The binder covered a surface of a class I SAM-dependent methyltransferase from Mycobacteriaceae where a helix met a sheet, leaving hydrophobic side chains and a strand edge accessible.

Target sequence: MALEFGVGKGESTRIIAEHMPVIGFDSFTGLPEDWREGFPKGSFAHKPPAINNTRLVIGRYADTLPGFTFPECGLVHIDCDLYSSTATALEHLQLKPGTYVVFDEWHSYDGCEDHEMKAWREYADRTGINWCVVGHSHEAWAIRIT

Starting 82-residue minibinder: QRVFRVDDLEITVRRRGSASDDDLEELLRLIRFLLRPYEALDEEDRDEYARQMILQLIVQAYELRPKNGADIDIEIEVRPRR

Backbone model:
Amino acid sequence: MALEFGVGKGESTRIIAEHMPVIGFDSFTGLPEDWREGFPKGSFAHKPPAINNTRLVIGRYADTLPGFTFPECGLVHIDCDLYSSTATALEHLQLKPGTYVVFDEWHSYDGCEDHEMKAWREYADRTGINWCVVGHSHEAWAIRIT
Amino acid sequence: QRVFRVDDLEITVRRRGSASDDDLEELLRLIRFLLRPYEALDEEDRDEYARQMILQLIVQAYELRPKNGADIDIEIEVRPRR
């Protein structure tokens, strides 16, 4: 089973859902705040997609994640772009050894200081969780909990 | 170790754990399949394609995990050359 934070049009959701059940978290109202030049609050708003093998939990993370009972999962995809959204999602997860976490935007773009790597490193430093890199491109990184 | 190089992209695959030869070969076949269209893409489409490719490869690595709890420890490194 997989969790996905940030669904949008469901492109990555469909990739995962072909292989395993997915629970996707998105408000579908776009960015909760400005992200970077050219991406103001409300960017990426989209109607919820219909995707087989997928459950959508619709709402802002602050509203949907407290009290949510997460099933056991081996894959987490972080595709929410913002540090604040990533940090919020991480606070509610119980990441076990062997779990893969895929970040859509690990590094910041030029001039952007808030990014998924910052949220992850702060979370890892605070919790003492052990992890290793298992793949990356320019911006997307995959890690595994050890 | 296997290395795939296509233009501005390099993928390295290493088996670190107890993954079987069949499991590794299945992943290598997926990589070859995913790399075929890459050469025809323009620069912006390549970055988006690589992002999706990483997700697909990780999903495959997870799906290939043995039921007895042994991990497939396959390291994938994608390097844009720019």
């Amino acid at each position: 089973m997989a969790l996905e934070f940030g669904v949008g049009k469901g492109e990555s959701t469909r990739i995962i859902a072909e292989h395993m059940p997915v629970i996707g978290f998105d408000s579908f109202t776009g960015l909760p705040e400005d992200w970077r030049e050219g991406f103001p609050k409300g960017s990426f708003a989209h109607k919820p997609p219909a995707i087989n093998n997928t459950r959508l939990v619709i709402g802002r993370y602050a509203d949907t994640l407290p009290g949510f009972t997460f099933p056991e999962c081996g894959l987490v995809h972080i595709d929410c772009d913002l540090y604040s959204s990533t940090a919020t999602a991480l606070e509610h997860l119980q990441l076990k050894p062997g779990t893969y976490v895929v970040f859509d935007e690990w590094h910041s773009y030029d001039g952007c200081e808030d990014h998924e790597m910052k949220a992850w490193r702060e979370y890892a430093d605070r919790t003492g969780i052990n992890w290793c890199v298992v793949g990356h491109s320019h911006e997307a990184w995959a890690i595994r909990i050890t | 170790q296997r290395v795939f190089r296509v233009d501005d992209l390099e993928i390295t695959v290493r088996r670190r754990g107890s993954a079987s030869d069949d499991d590794l070969e299945e992943l290598l076949r997926l990589i070859r399949f995913l790399l075929r269209p890459y050469e025809a893409l323009d620069e912006e489409d390549r970055d988006e394609y690589a992002r999706q490719m990483i997700l697909q490869l990780i999903v495959q690595a997870y799906e290939l995990r043995p039921k007895n709890g042994a991990d497939i420890d396959i390291e994938i490194e994608v390097r844009p050359r720019r």

The binder's second helix lay across target I16, H19, Y100 and V102, while its third strand paired with target V134 to H136. All structures and binding outcomes here were predicted, not measured.

## Trial 1: Helix and loop

According to the structural model, I54L, V59I, E63L and D71P together increased binding, and this design became the baseline. Binder L54 added target G135, A140 and W141 to its contacts, I59 added target I15, and P71 settled against target Y100 and R144. L63 gave up a hydrogen bond to target H19 but still packed there. Broader packing probably outweighed that loss.

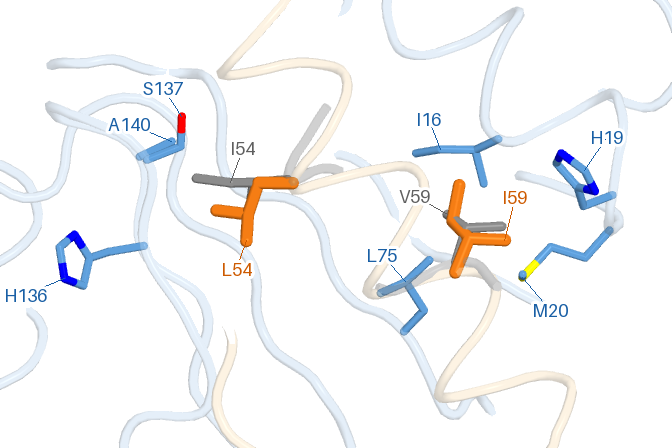
I54L and V59I near target I16, H19, H136 and A140, with old side chains gray, new ones orange and target residues blue. In every panel, a dashed line is a polar contact in that particular model; the description keeps to bonds found in a majority of the models.

## Trial 2: The third strand

Calculations indicated that I76W, E77T, V78N and P80Y disfavored complex formation. Binder position 76 lost its backbone hydrogen bond to target V134, and position 78 lost its bond to target H136, suggesting that the strand pairing had frayed.

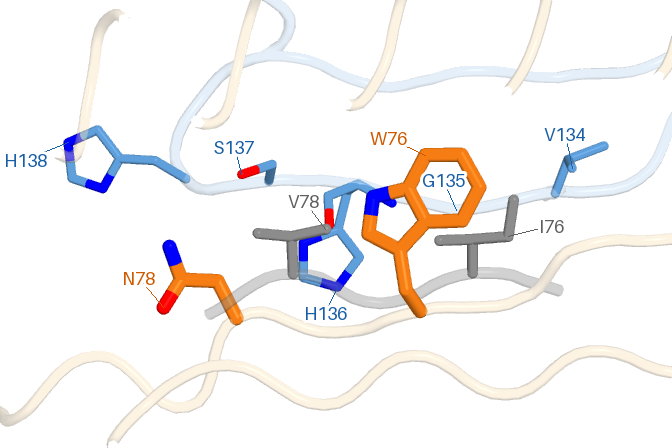
I76W and V78N beside target V134 to H138.

## Trial 3: Positions 58 and 71

I58V and P71K, placed in the baseline, shifted predicted binding unfavorably. The shorter valine no longer reached target A142, and lysine lost proline's packing on target Y100 and R144. The two effects could not be separated.

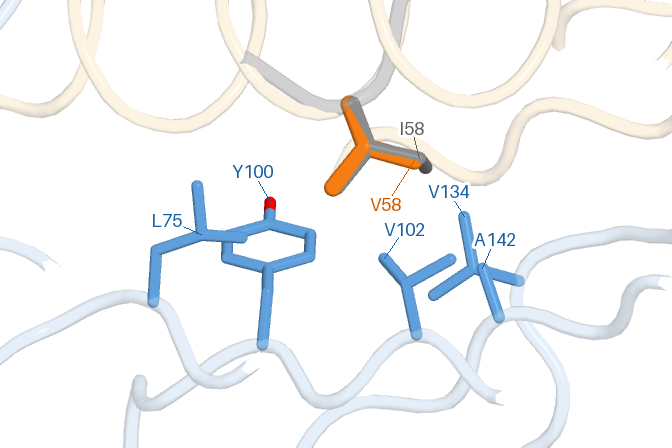
I58V near target Y100, V102 and A142.

## Trial 4: Nonpolar replacements

In the model, R51L, I59L, L63I and P71F decreased binding. Binder L59 traded target I15 for M20 and L75, but I63 left target H19 and F71 only grazed R144. The salt bridge from binder D73 to target R144 also disappeared, so a disturbed loop may have contributed.

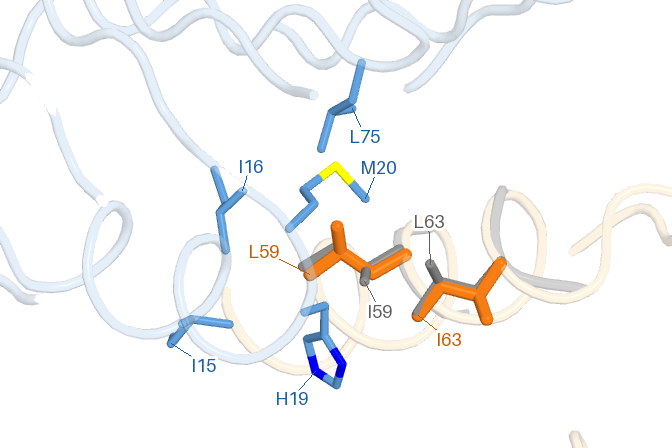
I59L and L63I near target I16, H19 and M20.

## Trial 5: Helix and strand tip

Calculations indicated that L54D, I59M, A61L and P80S strongly disfavored association, leaving no reliable pose. A carboxylate would be costly to bury where leucine had packed on target A140 and W141, although the other replacements could have shared the blame.

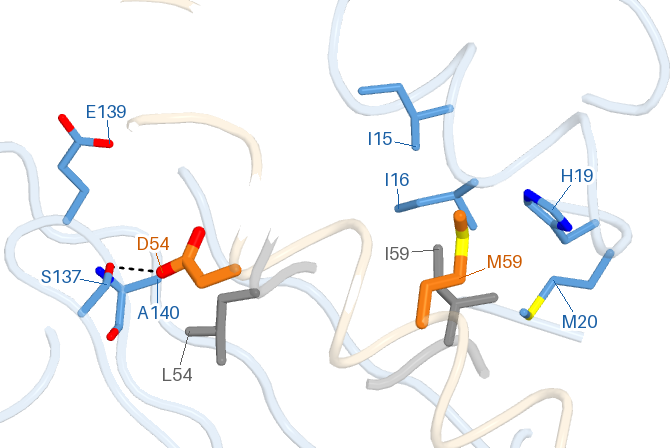
L54D and I59M with target I16, H19, S137 and A140.

## Trial 6: Positions 55 and 72

Adding L55M and I72N to the baseline sharply reduced predicted binding. Methionine kept most of leucine's contacts but lost target S12. Binder N72 gained a hydrogen bond to target Y100, while its neighbors P71 and D73 released target R144. Either site could have been responsible.

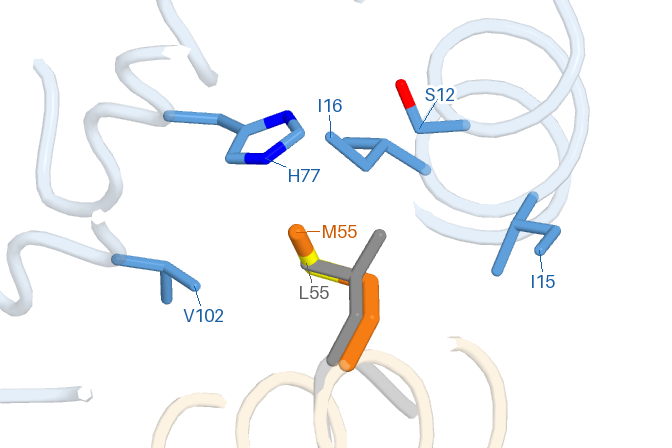
L55M among target S12, I16, H77 and V102.

## Trial 7: Helix and strand

According to the model, L54I, I59V, I74A and E77D decreased binding. The pose shifted: binder I54 lost target S137 and W141, and V59 retained only target H19. A new hydrogen bond from binder D77 to target H136 apparently could not offset the thinner packing.

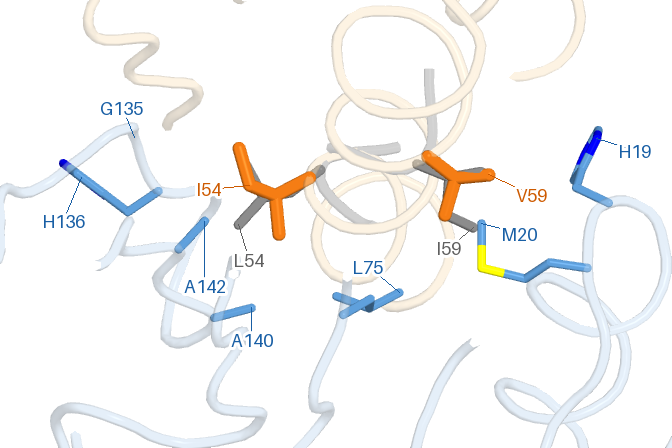
L54I and I59V near target H19, H136 and A140.

## Trial 8: Mid-helix and strand

Calculations showed L55R, Q56M, E77S and P80F strongly disfavoring the complex. Binder R55 formed a salt bridge with target D104 and a hydrogen bond with target H77, but abandoned leucine's contacts with target I16 and V102. Polar partners seemed a poor substitute for hydrophobic burial.

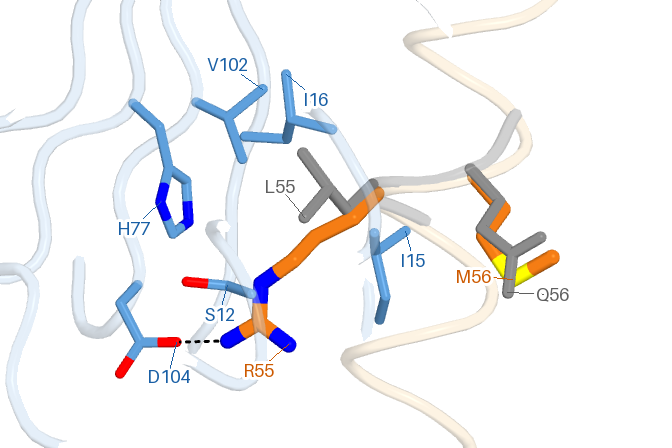
L55R and Q56M near target I15, H77 and D104.

## Trial 9: Two tyrosines

In the baseline, A50Y and I74Y caused a large unfavorable shift in predicted binding. Neither ring added contacts: binder position 50 kept its backbone hydrogen bond to target S137, and position 74 still only brushed target V134. Packing changed elsewhere, but the contacts did not explain so large a decline.

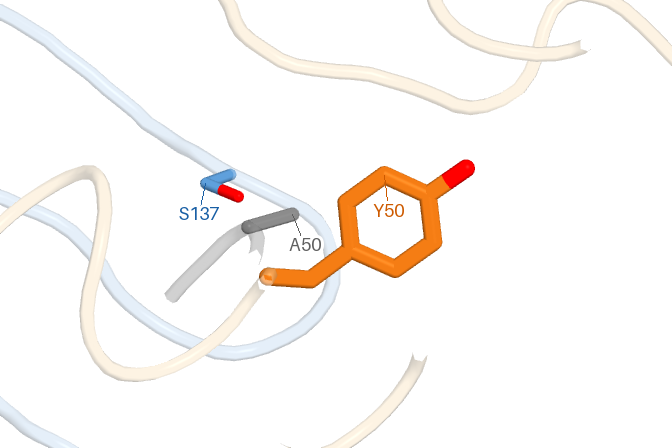
A50Y beside target S137.

## Trial 10: Helix, loop and strand

Modelled binding decreased with I59V, D73A, I76T and E77N. The binder adopted a different pose, with position 59 moving from the target helix to Y100 and V102. The salt bridge to target R144 and the backbone bonds of binder position 76 vanished, suggesting that these had helped orient the binder.

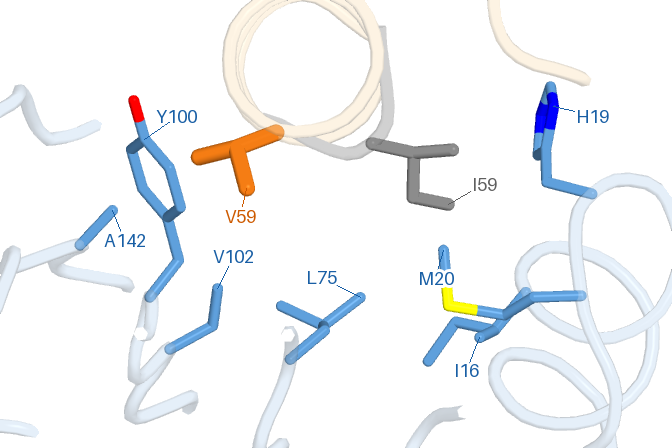
I59V with target I16, H19, Y100 and V102.

## Trial 11: Positions 63 and 72

Calculations indicated that L63Y and I72Q disfavored complex formation. Binder Y63 hydrogen-bonded to the backbone of target H19, and Q72 to target Y100. Binder L55, however, lost target H77, and I59 lost target I15, so the peripheral gains may have unsettled the center.

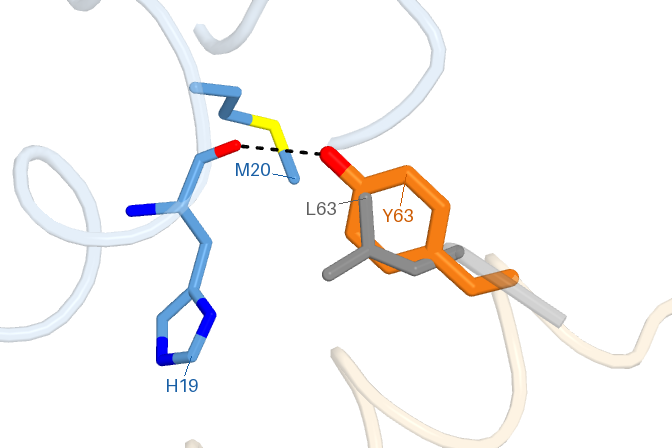
L63Y beside target H19 and M20.

## Trial 12: Acidic helix replacements

R16F, A50E, Q52E and I59D, introduced into the baseline, greatly reduced predicted binding, and no dependable pose emerged. Binder I59 had packed on target I15, I16 and H19, an unpromising environment for aspartate, though its effect was not isolated.

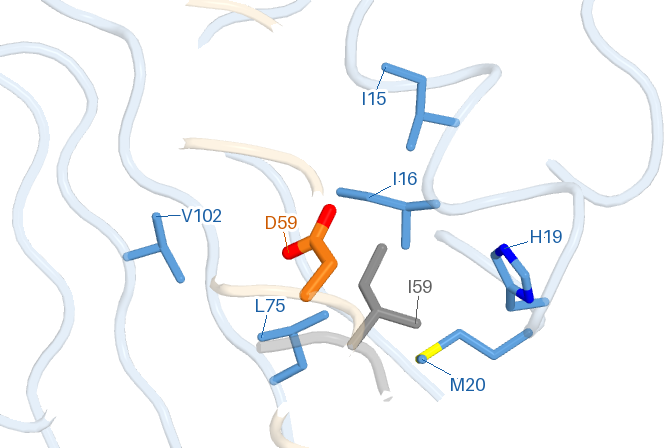
I59D, laid onto the baseline pose, near target I15, I16 and H19.

## Trial 13: Helix and two loops

According to the model, R16S, L54Y, L63V and P71R decreased binding. Binder Y54 hydrogen-bonded to the target backbone at G135 and H136 but lost leucine's packing on A140 and W141. Binder R71 placed a positive charge near target R144, probably introducing repulsion where proline had packed.

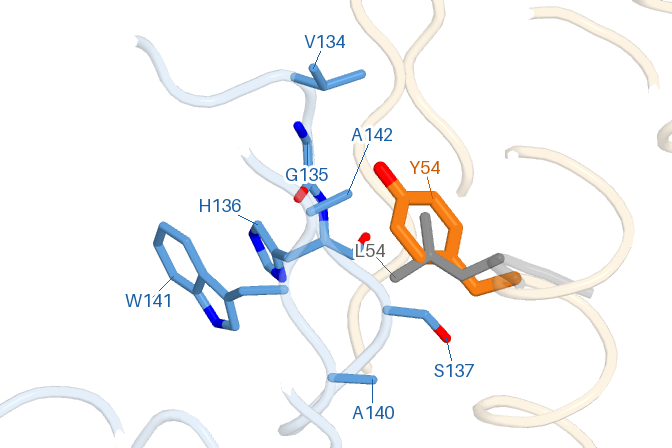
L54Y near target G135, H136, A140 and W141.

## Trial 14: Side-chain shapes

Calculations suggested that R51Q, L54F, I58L and I74A disfavored association. Binder Q51 lost target A140, F54 lost target W141, and L58 lost target Y100. Binder L55 also slipped from target H77 and V102, implying that shape mattered alongside hydrophobicity.

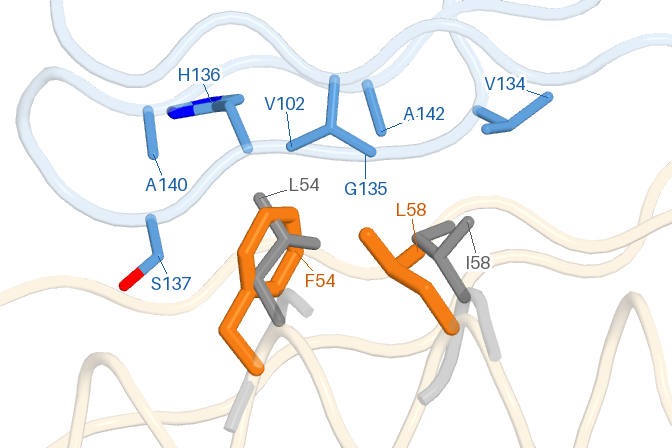
L54F and I58L near target V102, H136 and A140.

## Trial 15: Positions 16 and 75

Placed in the baseline, R16M and E75L shifted predicted binding favorably, and both were carried forward. Binder L75 extended glutamate's contact with target V134 to V133, a suitably nonpolar partner. Binder M16 surrendered a hydrogen bond to the backbone of target V133 but removed a positive charge near target R144. Either replacement may have helped.

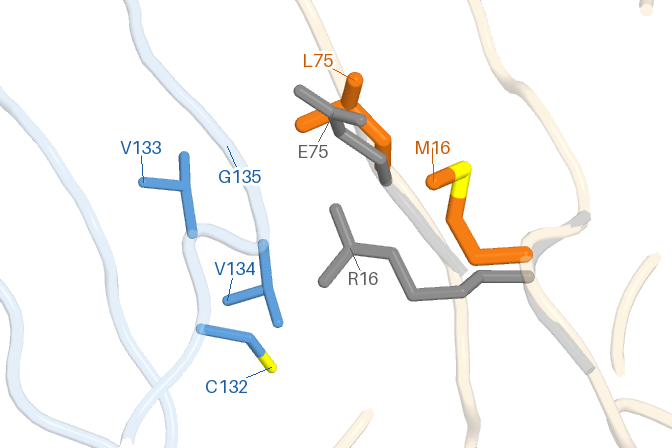
E75L and R16M near target V133 and V134.

## Trial 16: Positions 55 and 62

The model showed a large decrease in binding with L55A and Y62H. Alanine lost all of leucine's steady contacts, presumably leaving a cavity. Binder H62 hydrogen-bonded to target Y100 but no longer covered target M20 and G74.

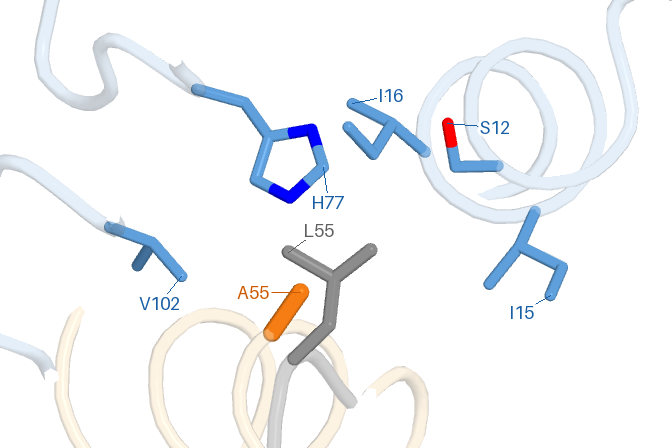
L55A among target S12, I16, H77 and V102.

## Trial 17: Charge and size

Calculations indicated that L55K, Y62V, R65M and E77R strongly disfavored the complex. Binder V62 preserved tyrosine's contacts, while R77 lost a hydrogen bond to target H136. Binder K55, like arginine earlier, paired with target D104 and left I16 and V102, again pointing to a need for nonpolar filling.

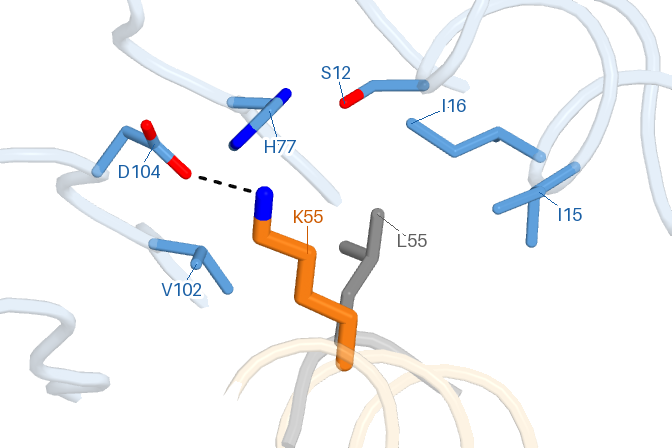
L55K near target I16, V102 and D104.

## Trial 18: Both helices and a loop

M16T, L28D, E48R and I58V together shifted the baseline's predicted binding favorably and were retained. At binder position 48, a like-charge encounter with target E11 became a salt bridge, the most plausible source of the gain. Binder T16 and D28 made no steady contacts. V58 again lost target A142, so it may simply have been tolerated.

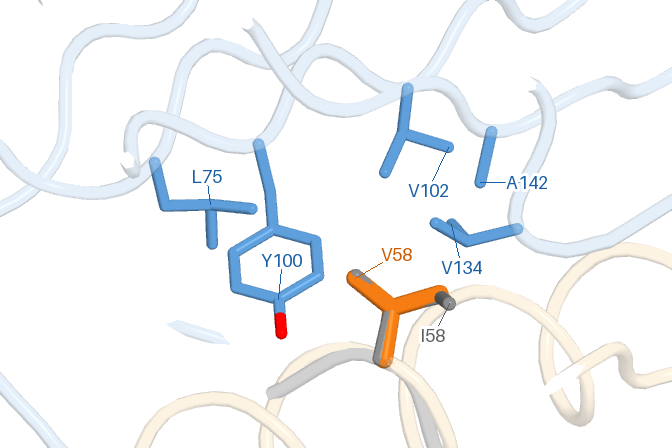
I58V beside target Y100, V102 and A142.

## The resulting interface

The best design came from trial 18. Its interface was confidently modelled, and its predicted binding far exceeded that of the starting design.

Final sequence: QRVFRVDDLEITVRRTGSASDDDLEELDRLIRFLLRPYEALDEEDRDRYARQMLLQLVIQAYLLRPKNGAPIDILIEVRPRR

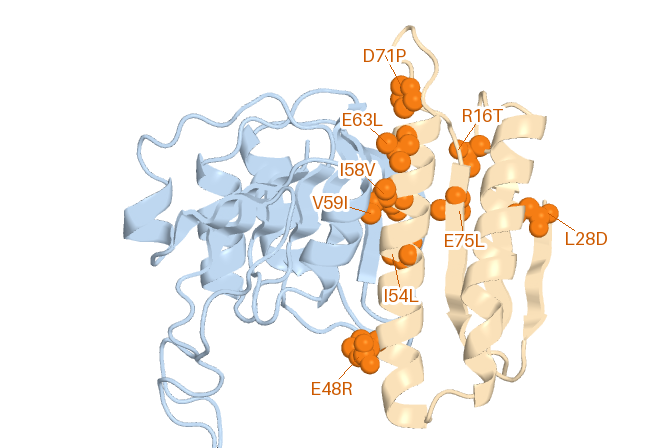
The final complex, with the target pale blue, the binder pale orange and side chains differing from the start as orange spheres.

The predictions favored an aliphatic face on the binder's second helix: L54 against target G135 to A142, L55 among target S12, I16, H77 and V102, isoleucine or valine at 58, and I59 against target I16 and H19. Binder Y62 and L63 covered the rim near target M20 and H19. Every design replacing L55 fared far worse, although each carried other changes.

Around this center, the predictions favored backbone pairing of binder I76 and V78 with target V134 and H136, a nonpolar binder L75 over target V133, and P71 in the binder loop. Charges were complementary, with binder R48, R51 and D73 facing target E11, D104 and R144, respectively. The models argued against charges at binder positions 54, 55 and 59, aromatic rings at 54, positive charge near target R144, and new hydrogen bonds gained at the expense of central packing or strand pairing.